# Fitting a minibinder to an Fe-S metabolism associated protein

How can a small protein cover a patch of aromatic and oily side chains while also satisfying the charges and backbone groups around it? That is the problem at this site on an Fe-S metabolism associated domain-containing protein from the Bacteroidota/Chlorobiota group.

Target sequence: MTSPADTLDSRQRAIAEEFAFLTDWMLRYEHLIEHAKTMPPLAPEARTDDRLVRGCQSKVWLHTWQEDASGETRFRVEADSEAQIVRGLASLLVRALDGLPPDVVSDADLWFLKETGLAEHLSPNRANGLDAMVRQIREAAA

Starting 63-residue binder: QYKNENDIFLAGKERAKRPEGIPRNEETKREFLKLGKDAFIGVGKTPEKAQEYAELLYDIFIA

In silico complex, binder last:
């Protein structure tokens, strides 16, 4: 029986392994942009102001909710952004966290961000956007 | 003049670190993209891929 914490770790390991295969920075960021394409866009009517991430210069929307199924509460997250890099980062956060219990999400150690090096070269603007997304997700799951 | 695409990436990072920065206007964007595109063509990318890579660098370091 796999715990939700083990699931989170396994998802992050899979993400990190994909990027470890790509030794050039251009290839890693290109893969990030391609990964964003696996995340469906939000419909225009779903891009509401209350879903905008605060403190992010680029527009990024986070739609979060919690749902109960068979006595288990699951945290759900969908995202979209006008900026390719931010959209890619959001798609990895969704992949790592969607569907897990809220307490696991709010307490998550997102070690894949350091392991991939994706945050290392971002402008201050992009780095702040990533931090704001993570903070807002944790708040929604708390 | 660059050895490979990773050297172009690192040069773009160093350019973005300048104290004055790179102003976000259409002229400086156009210059950044032209220099990046030429650099990627120089290491063997097609013009189309070079343009894509230059735009990616701008997104990472400037935008």
């Amino acid at each position: 029986m796999t715990s939700p914490a083990d699931t989170l770790d396994s998802r992050q390991r899979a993400i990190a392994e994909e990027f470890a295969f790509l030794t050039d920075w251009m290839l890693r960021y290109e893969h990030l942009i391609e990964h964003a394409k696996t995340m469906p866009p939000l419909a225009p009517e779903a891009r509401t102001d209350d879903r905008l991430v605060r403190g992010c210069q680029s527009k990024v929307w986070l739609h979060t909710w919690q749902e109960d199924a068979s006595g288990e509460t699951r945290f759900r997250v969908e995202a979209d952004s006008e900026a390719q890099i931010v959209r890619g980062l959001a798609s990895l956060l969704v992949r790592a966290l969607d569907g897990l219990p809220p307490d696991v999400v709010s307490d998550a150690d997102l070690w894949f961000l350091k392991e991939t090096g994706l945050a290392e070269h971002l402008s201050p603007n992009r780095a702040n956007g990533l931090d704001a997304m993570v903070r807002q997700i944790r708040e929604a799951a708390a | 003049q660059y050895k490979n695409e990773n050297d172009i990436f690192l040069a773009g990072k160093e350019r973005a670190k300048r104290p004055e920065g790179i102003p976000r206007n259409e002229e400086t964007k156009r210059e950044f993209l032209k220099l990046g595109k030429d650099a990627f063509i120089g290491v063997g990318k097609t013009p189309e891929k070079a343009q894509e890579y230059a735009e990616l660098l701008y997104d990472i370091f400037i935008a």

None of these binders has been made or assayed, so all structures and outcomes are computed. Each step applies its swaps to the best design so far and is judged against it.

## Step 1: F9Y

Problem: Phe9, in the binder's first helix, rests against target Trp25, Met26, Tyr29 and His121. Does F9Y enhance binding?

Solution: No, predicted binding falls sharply. Tyr9 loses the His121 contact, and binder Ile60 loses its backbone hydrogen bond to target Ser123. The added hydroxyl probably disturbs a close fit, and Phe9 stays.

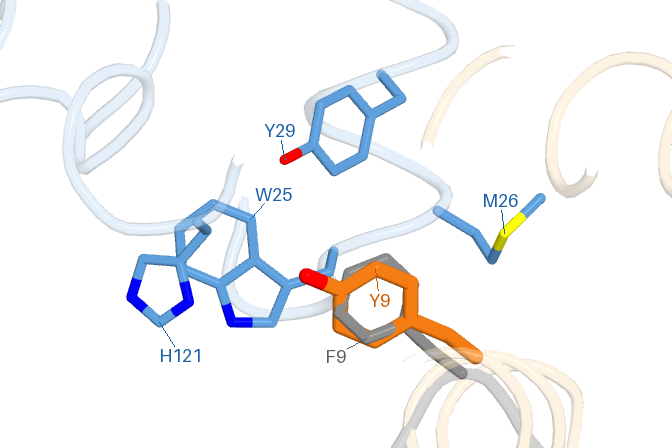
F9Y, with the old side chain gray, the new one orange, and target Trp25, Met26, Tyr29 and His121 blue. These views use one predicted model apiece and draw its polar contacts as dashes; only those that persist from model to model count as bonds in the text.

## Step 2: Y53W

Problem: Tyr53, in the binder's third helix, touches target Met26 and Glu30 and hydrogen-bonds to the latter. Is the Y53W version a better binder?

Solution: Yes, it is predicted to be better, and Y53W is kept. Trp53 preserves those contacts and reaches target Leu27. Its larger ring likely covers more oily surface while still donating a hydrogen bond.

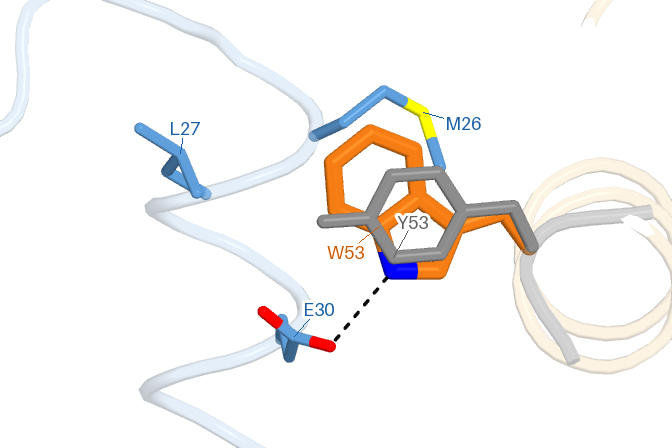
Y53W beside target Met26, Leu27 and Glu30.

## Step 3: N6L+W53F

Problem: Binder Asn6, in the first helix, hydrogen-bonds to the backbone of target Trp25, while Trp53 meets target Met26, Leu27 and Glu30. Does N6L+W53F strengthen the hold?

Solution: No, predicted binding is far weaker, so both swaps are dropped. No reliable bound arrangement emerges. Neither new side chain can hydrogen-bond, which may matter at either position.

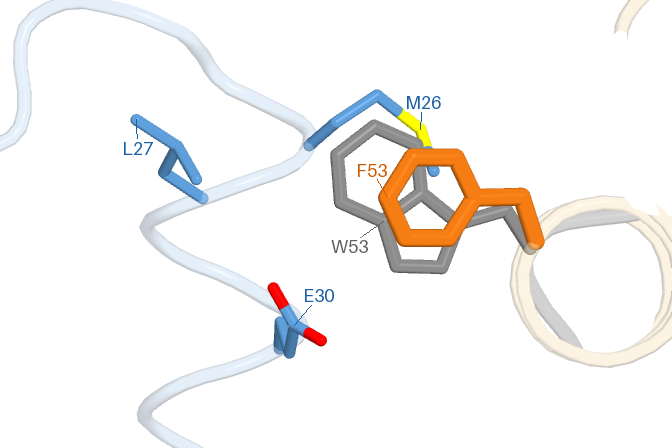
W53F beside target Met26, Leu27 and Glu30.

## Step 4: F9W+A63Q

Problem: Binder Phe9 sits among target Trp25, Met26, Tyr29 and His121, and the backbone of the binder's terminal Ala63 bonds to target Asn125. Is F9W+A63Q beneficial?

Solution: No, it is computed to be highly detrimental and is discarded. Trp9 keeps all four partners, but Gln63 only grazes the target. New hydrogen bonds form elsewhere, yet binder Lys13, Leu57 and Ile60 each lose a packing contact. Extra bulk at either position may shift the fit.

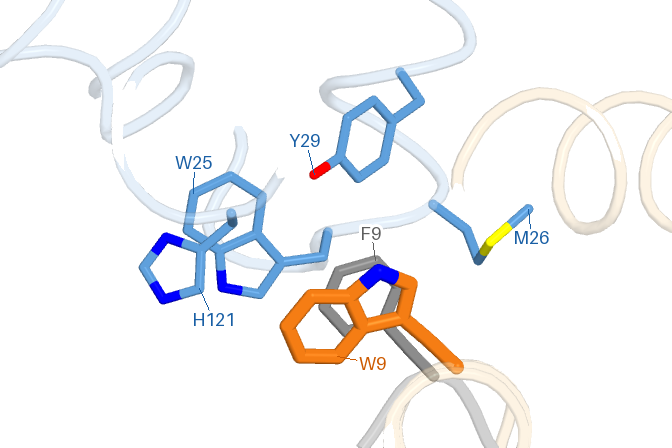
F9W among target Trp25, Met26, Tyr29 and His121.

## Step 5: F9Y

Problem: With Trp53 in the binder, Phe9 still touches the same four target residues. Does F9Y reduce binding here?

Solution: Yes, it greatly reduces predicted binding, so Phe9 remains. Tyr9 trades packing against target His121 for a hydrogen bond, while binder Leu57 and Ile60 lose contacts. That bond apparently cannot repay the disturbed fit.

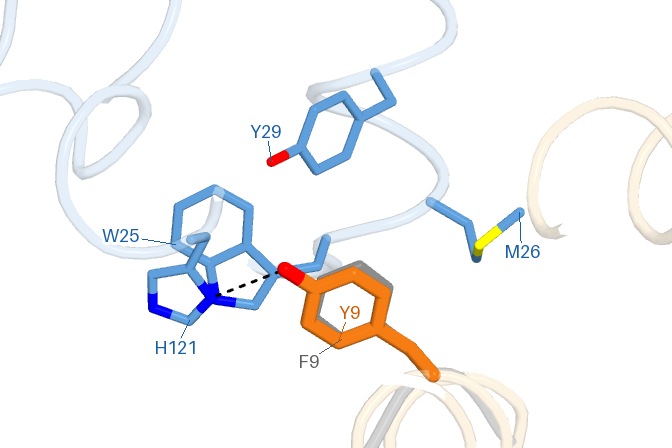
F9Y among target Trp25, Met26, Tyr29 and His121.

## Step 6: L10F

Problem: Leu10, in the binder's first helix, has no consistent contact with the target. Does L10F enhance binding?

Solution: Yes, it enhances predicted binding and carries forward. Phe10 lies against target Trp25 and His121, suggesting that its ring reaches aromatic surface that leucine misses. The backbone bond from binder Ala63 also moves from target Asn125 to Ser123.

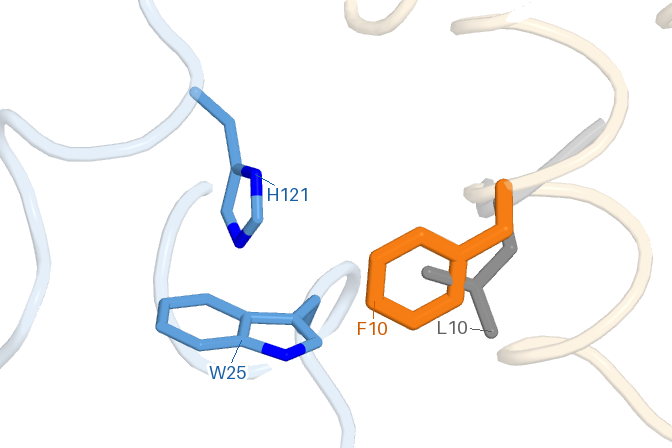
L10F beside target Trp25 and His121.

## Step 7: N6H+K13L

Problem: In the binder's first helix, Asn6 touches target Asp24 and bonds to the Trp25 backbone, while Lys13 hydrogen-bonds to target His121. Does N6H+K13L make a better binder?

Solution: No, the predicted binder is far poorer and is set aside. Its placement becomes uncertain. Leucine cannot replace lysine's hydrogen bond, and histidine may not match asparagine's geometry, so either could be responsible.

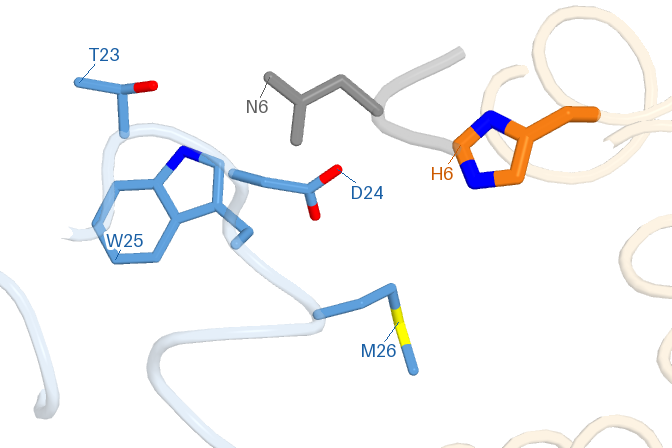
N6H overlaid on the earlier pose, near target Thr23, Asp24, Trp25 and Met26.

## Step 8: A63V

Problem: Binder Ala63 now bonds through its backbone to target Ser123. Does A63V strengthen the grip?

Solution: No, modelled binding becomes much weaker, and Ala63 stays. The variant has no dependable docking position. A branched side chain might crowd the chain end, but the contacts do not establish why.

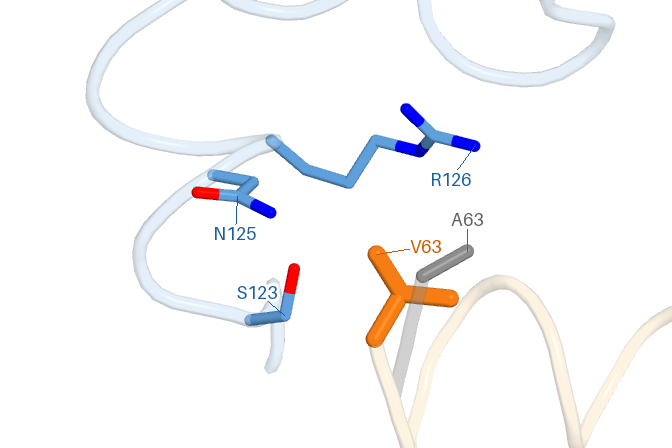
A63V overlaid on the earlier pose, near target Ser123, Asn125 and Arg126.

## Step 9: K49Y

Problem: Lys49, in the binder's third helix, forms a salt bridge with target Glu30. Can K49Y be regarded as beneficial?

Solution: No, it is predicted to be detrimental and is not kept. Tyr49 hydrogen-bonds to Glu30, but a neutral hydroxyl is probably a poorer partner for this carboxylate than a positive charge.

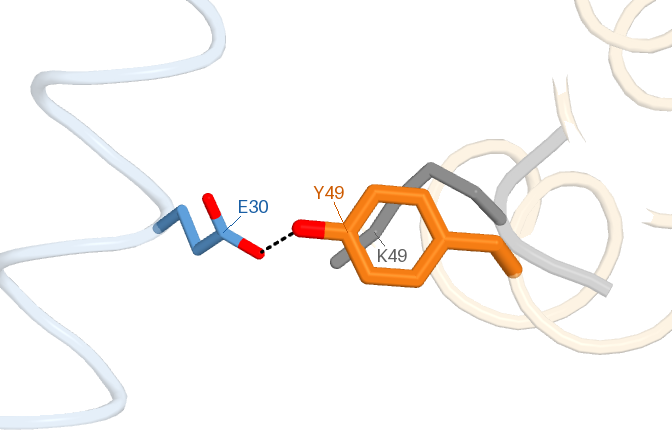
K49Y beside target Glu30.

## Step 10: L56M+I60A

Problem: In the binder's third helix, Leu56 touches target Met26, Tyr29, Glu30, Ile33 and Ile85. Nearby Ile60 meets target Tyr29, Ile85 and Leu122, with a backbone bond to Ser123. Does L56M+I60A reduce binding?

Solution: Yes, predicted binding drops steeply, so both original residues stay. No trustworthy complex results. Alanine may leave a cavity and flexible methionine may fit less snugly, though their effects cannot be separated.

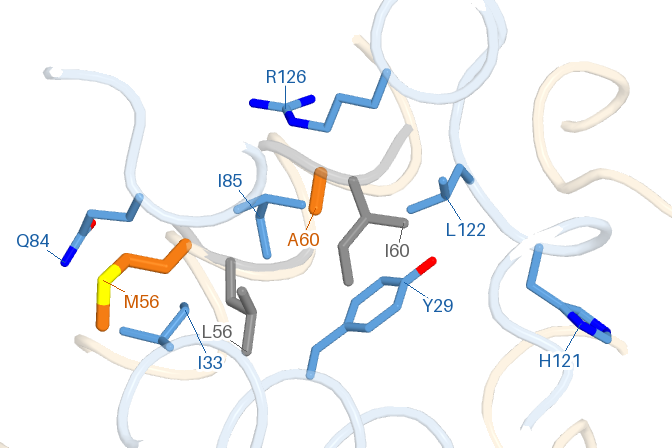
L56M+I60A near target residues including Tyr29, Ile33, Ile85 and Leu122.

## Step 11: F9L+L56P

Problem: Binder Phe9 and Leu56 both contact target Met26 and Tyr29, from different helices. Does F9L+L56P enhance binding?

Solution: No, expected binding is far lower, and the pair is rejected. The binder cannot be placed with confidence. Proline may break the third helix, and losing the ring at position 9 may contribute.

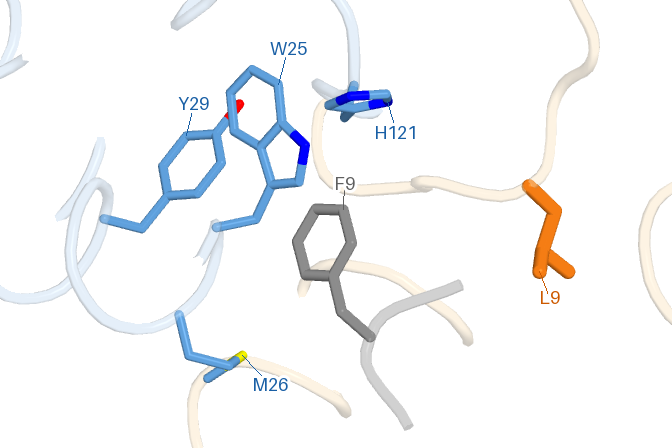
F9L overlaid on the earlier pose, among target Trp25, Met26, Tyr29 and His121.

## Step 12: K49Y+A63Y

Problem: Binder Lys49 pairs with target Glu30, and Ala63 bonds to target Ser123. Is the K49Y+A63Y version a better binder?

Solution: No, it is predicted to be much poorer and is dropped. The binder sits differently, with Tyr49 touching and hydrogen-bonding to Glu30 and Tyr63 finding no lasting partner. Since K49Y alone costs less, A63Y likely adds to the harm.

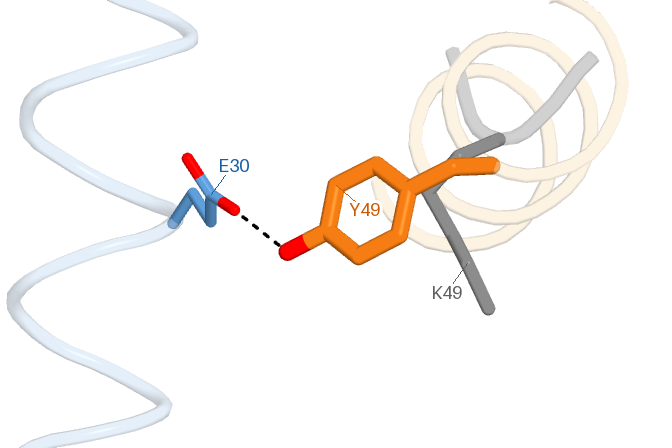
K49Y beside target Glu30, with the old binder overlaid on the new pose.

## Step 13: L57K

Problem: Leu57, in the binder's third helix, leans on target Met26. Does L57K strengthen the hold?

Solution: No, computed binding is far weaker, and Leu57 stays. No convincing bound structure appears, plausibly because burying a charge beside oily methionine is costly.

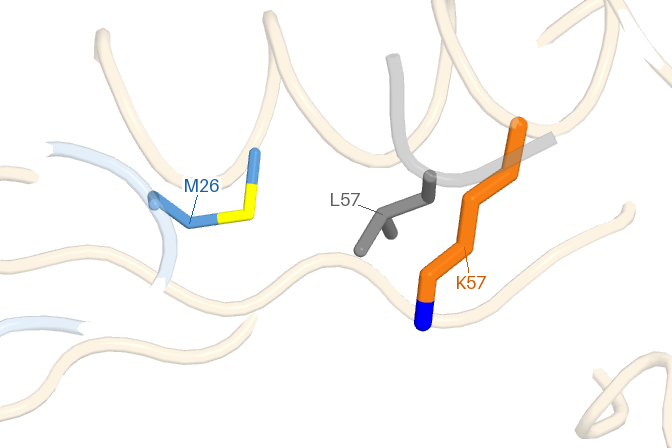
L57K overlaid on the earlier pose, beside target Met26.

## Step 14: E5S+G12F

Problem: In the binder's first helix, Glu5 lies near the similarly charged target Asp24, and Gly12 has no regular target partner. Is E5S+G12F beneficial?

Solution: Yes, it benefits predicted binding, and both swaps are kept. Ser5 hydrogen-bonds to Asp24, and binder Asn6 exchanges its Asp24 contact for a bond to the backbone of target Thr23. Relieved repulsion is a likely reason, although Phe12, still without a target partner, could help indirectly.

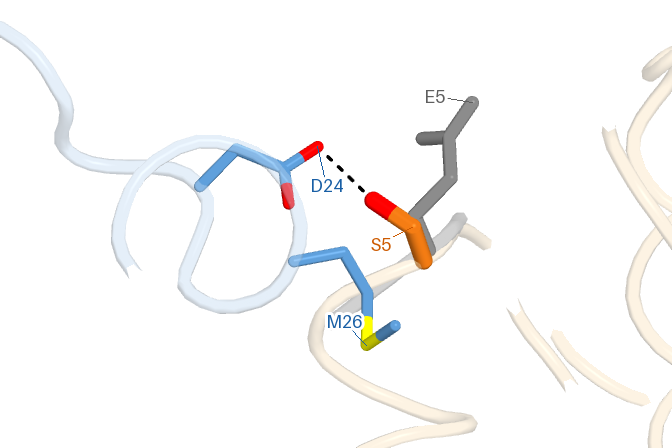
E5S beside target Asp24 and Met26.

## Step 15: F9L

Problem: Binder Phe9 now touches target Trp25, Tyr29 and His121. Does F9L alone reduce binding?

Solution: Yes, it reduces predicted binding, so Phe9 is retained. Leu9 gains target Met26 but loses His121, and binder Ala63 loses its bond to target Ser123. Leucine probably fills this aromatic pocket less well than a flat ring.

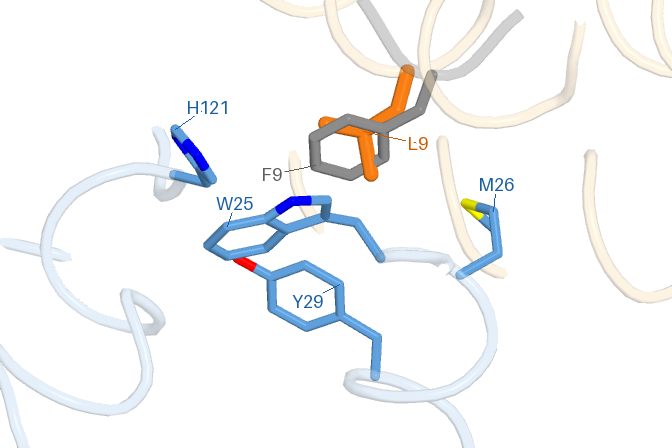
F9L among target Trp25, Met26, Tyr29 and His121.

## Step 16: I8V+R24K

Problem: Ile8, in the binder's first helix, makes no persistent target contact, and Arg24, in a binder loop, just brushes target Asn125. Does I8V+R24K enhance binding?

Solution: No, predicted binding is about the same, and the pair is not adopted. Val8 remains unengaged, and Lys24 skims target Gln57 and Asn125. These conservative, peripheral swaps seem to matter little, although binder Asp59 loses its bond to the backbone of target Ile85.

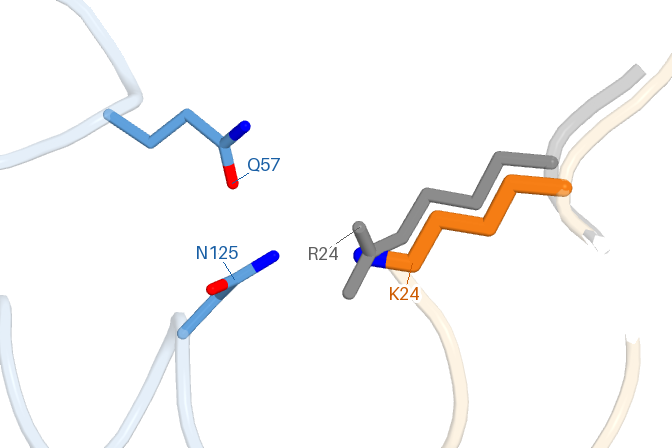
R24K near target Gln57 and Asn125.

## What this target wants

The best design overall carries E5S+L10F+G12F+Y53W and is predicted to bind far better than the start.

Final sequence: QYKNSNDIFFAFKERAKRPEGIPRNEETKREFLKLGKDAFIGVGKTPEKAQEWAELLYDIFIA

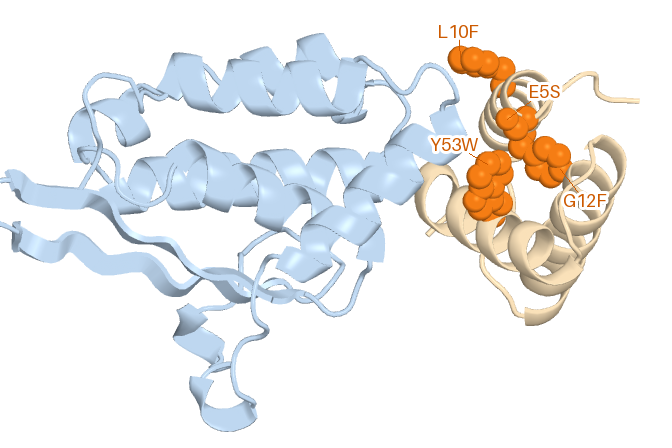
The final complex, with the target pale blue, the binder pale orange and the changed side chains as orange spheres.

The predictions favor a closely fitted hydrophobic center. Binder Phe9 and Phe10 cover target Trp25 and His121, while binder Trp53, Leu56, Leu57 and Ile60 spread over target Met26, Leu27, Tyr29 and Ile85. At position 9, phenylalanine outperforms tyrosine and leucine, while tryptophan fares poorly in its one paired test.

Around that center, they favor complementary polar groups. Binder Ser5 meets target Asp24, Asn6 the target backbone, Lys13 target His121 and Lys49 target Glu30. Binder Asp59, never varied, pairs with target Arg126.

They argue against a charge at binder position 57, anything bulkier than alanine at 63, and losing the positive charge at 49. Paired swaps also suggest, less certainly, avoiding an acid at 5, proline at 56, a small side chain at 60 and the loss of hydrogen bonds at 6, 13 and 53.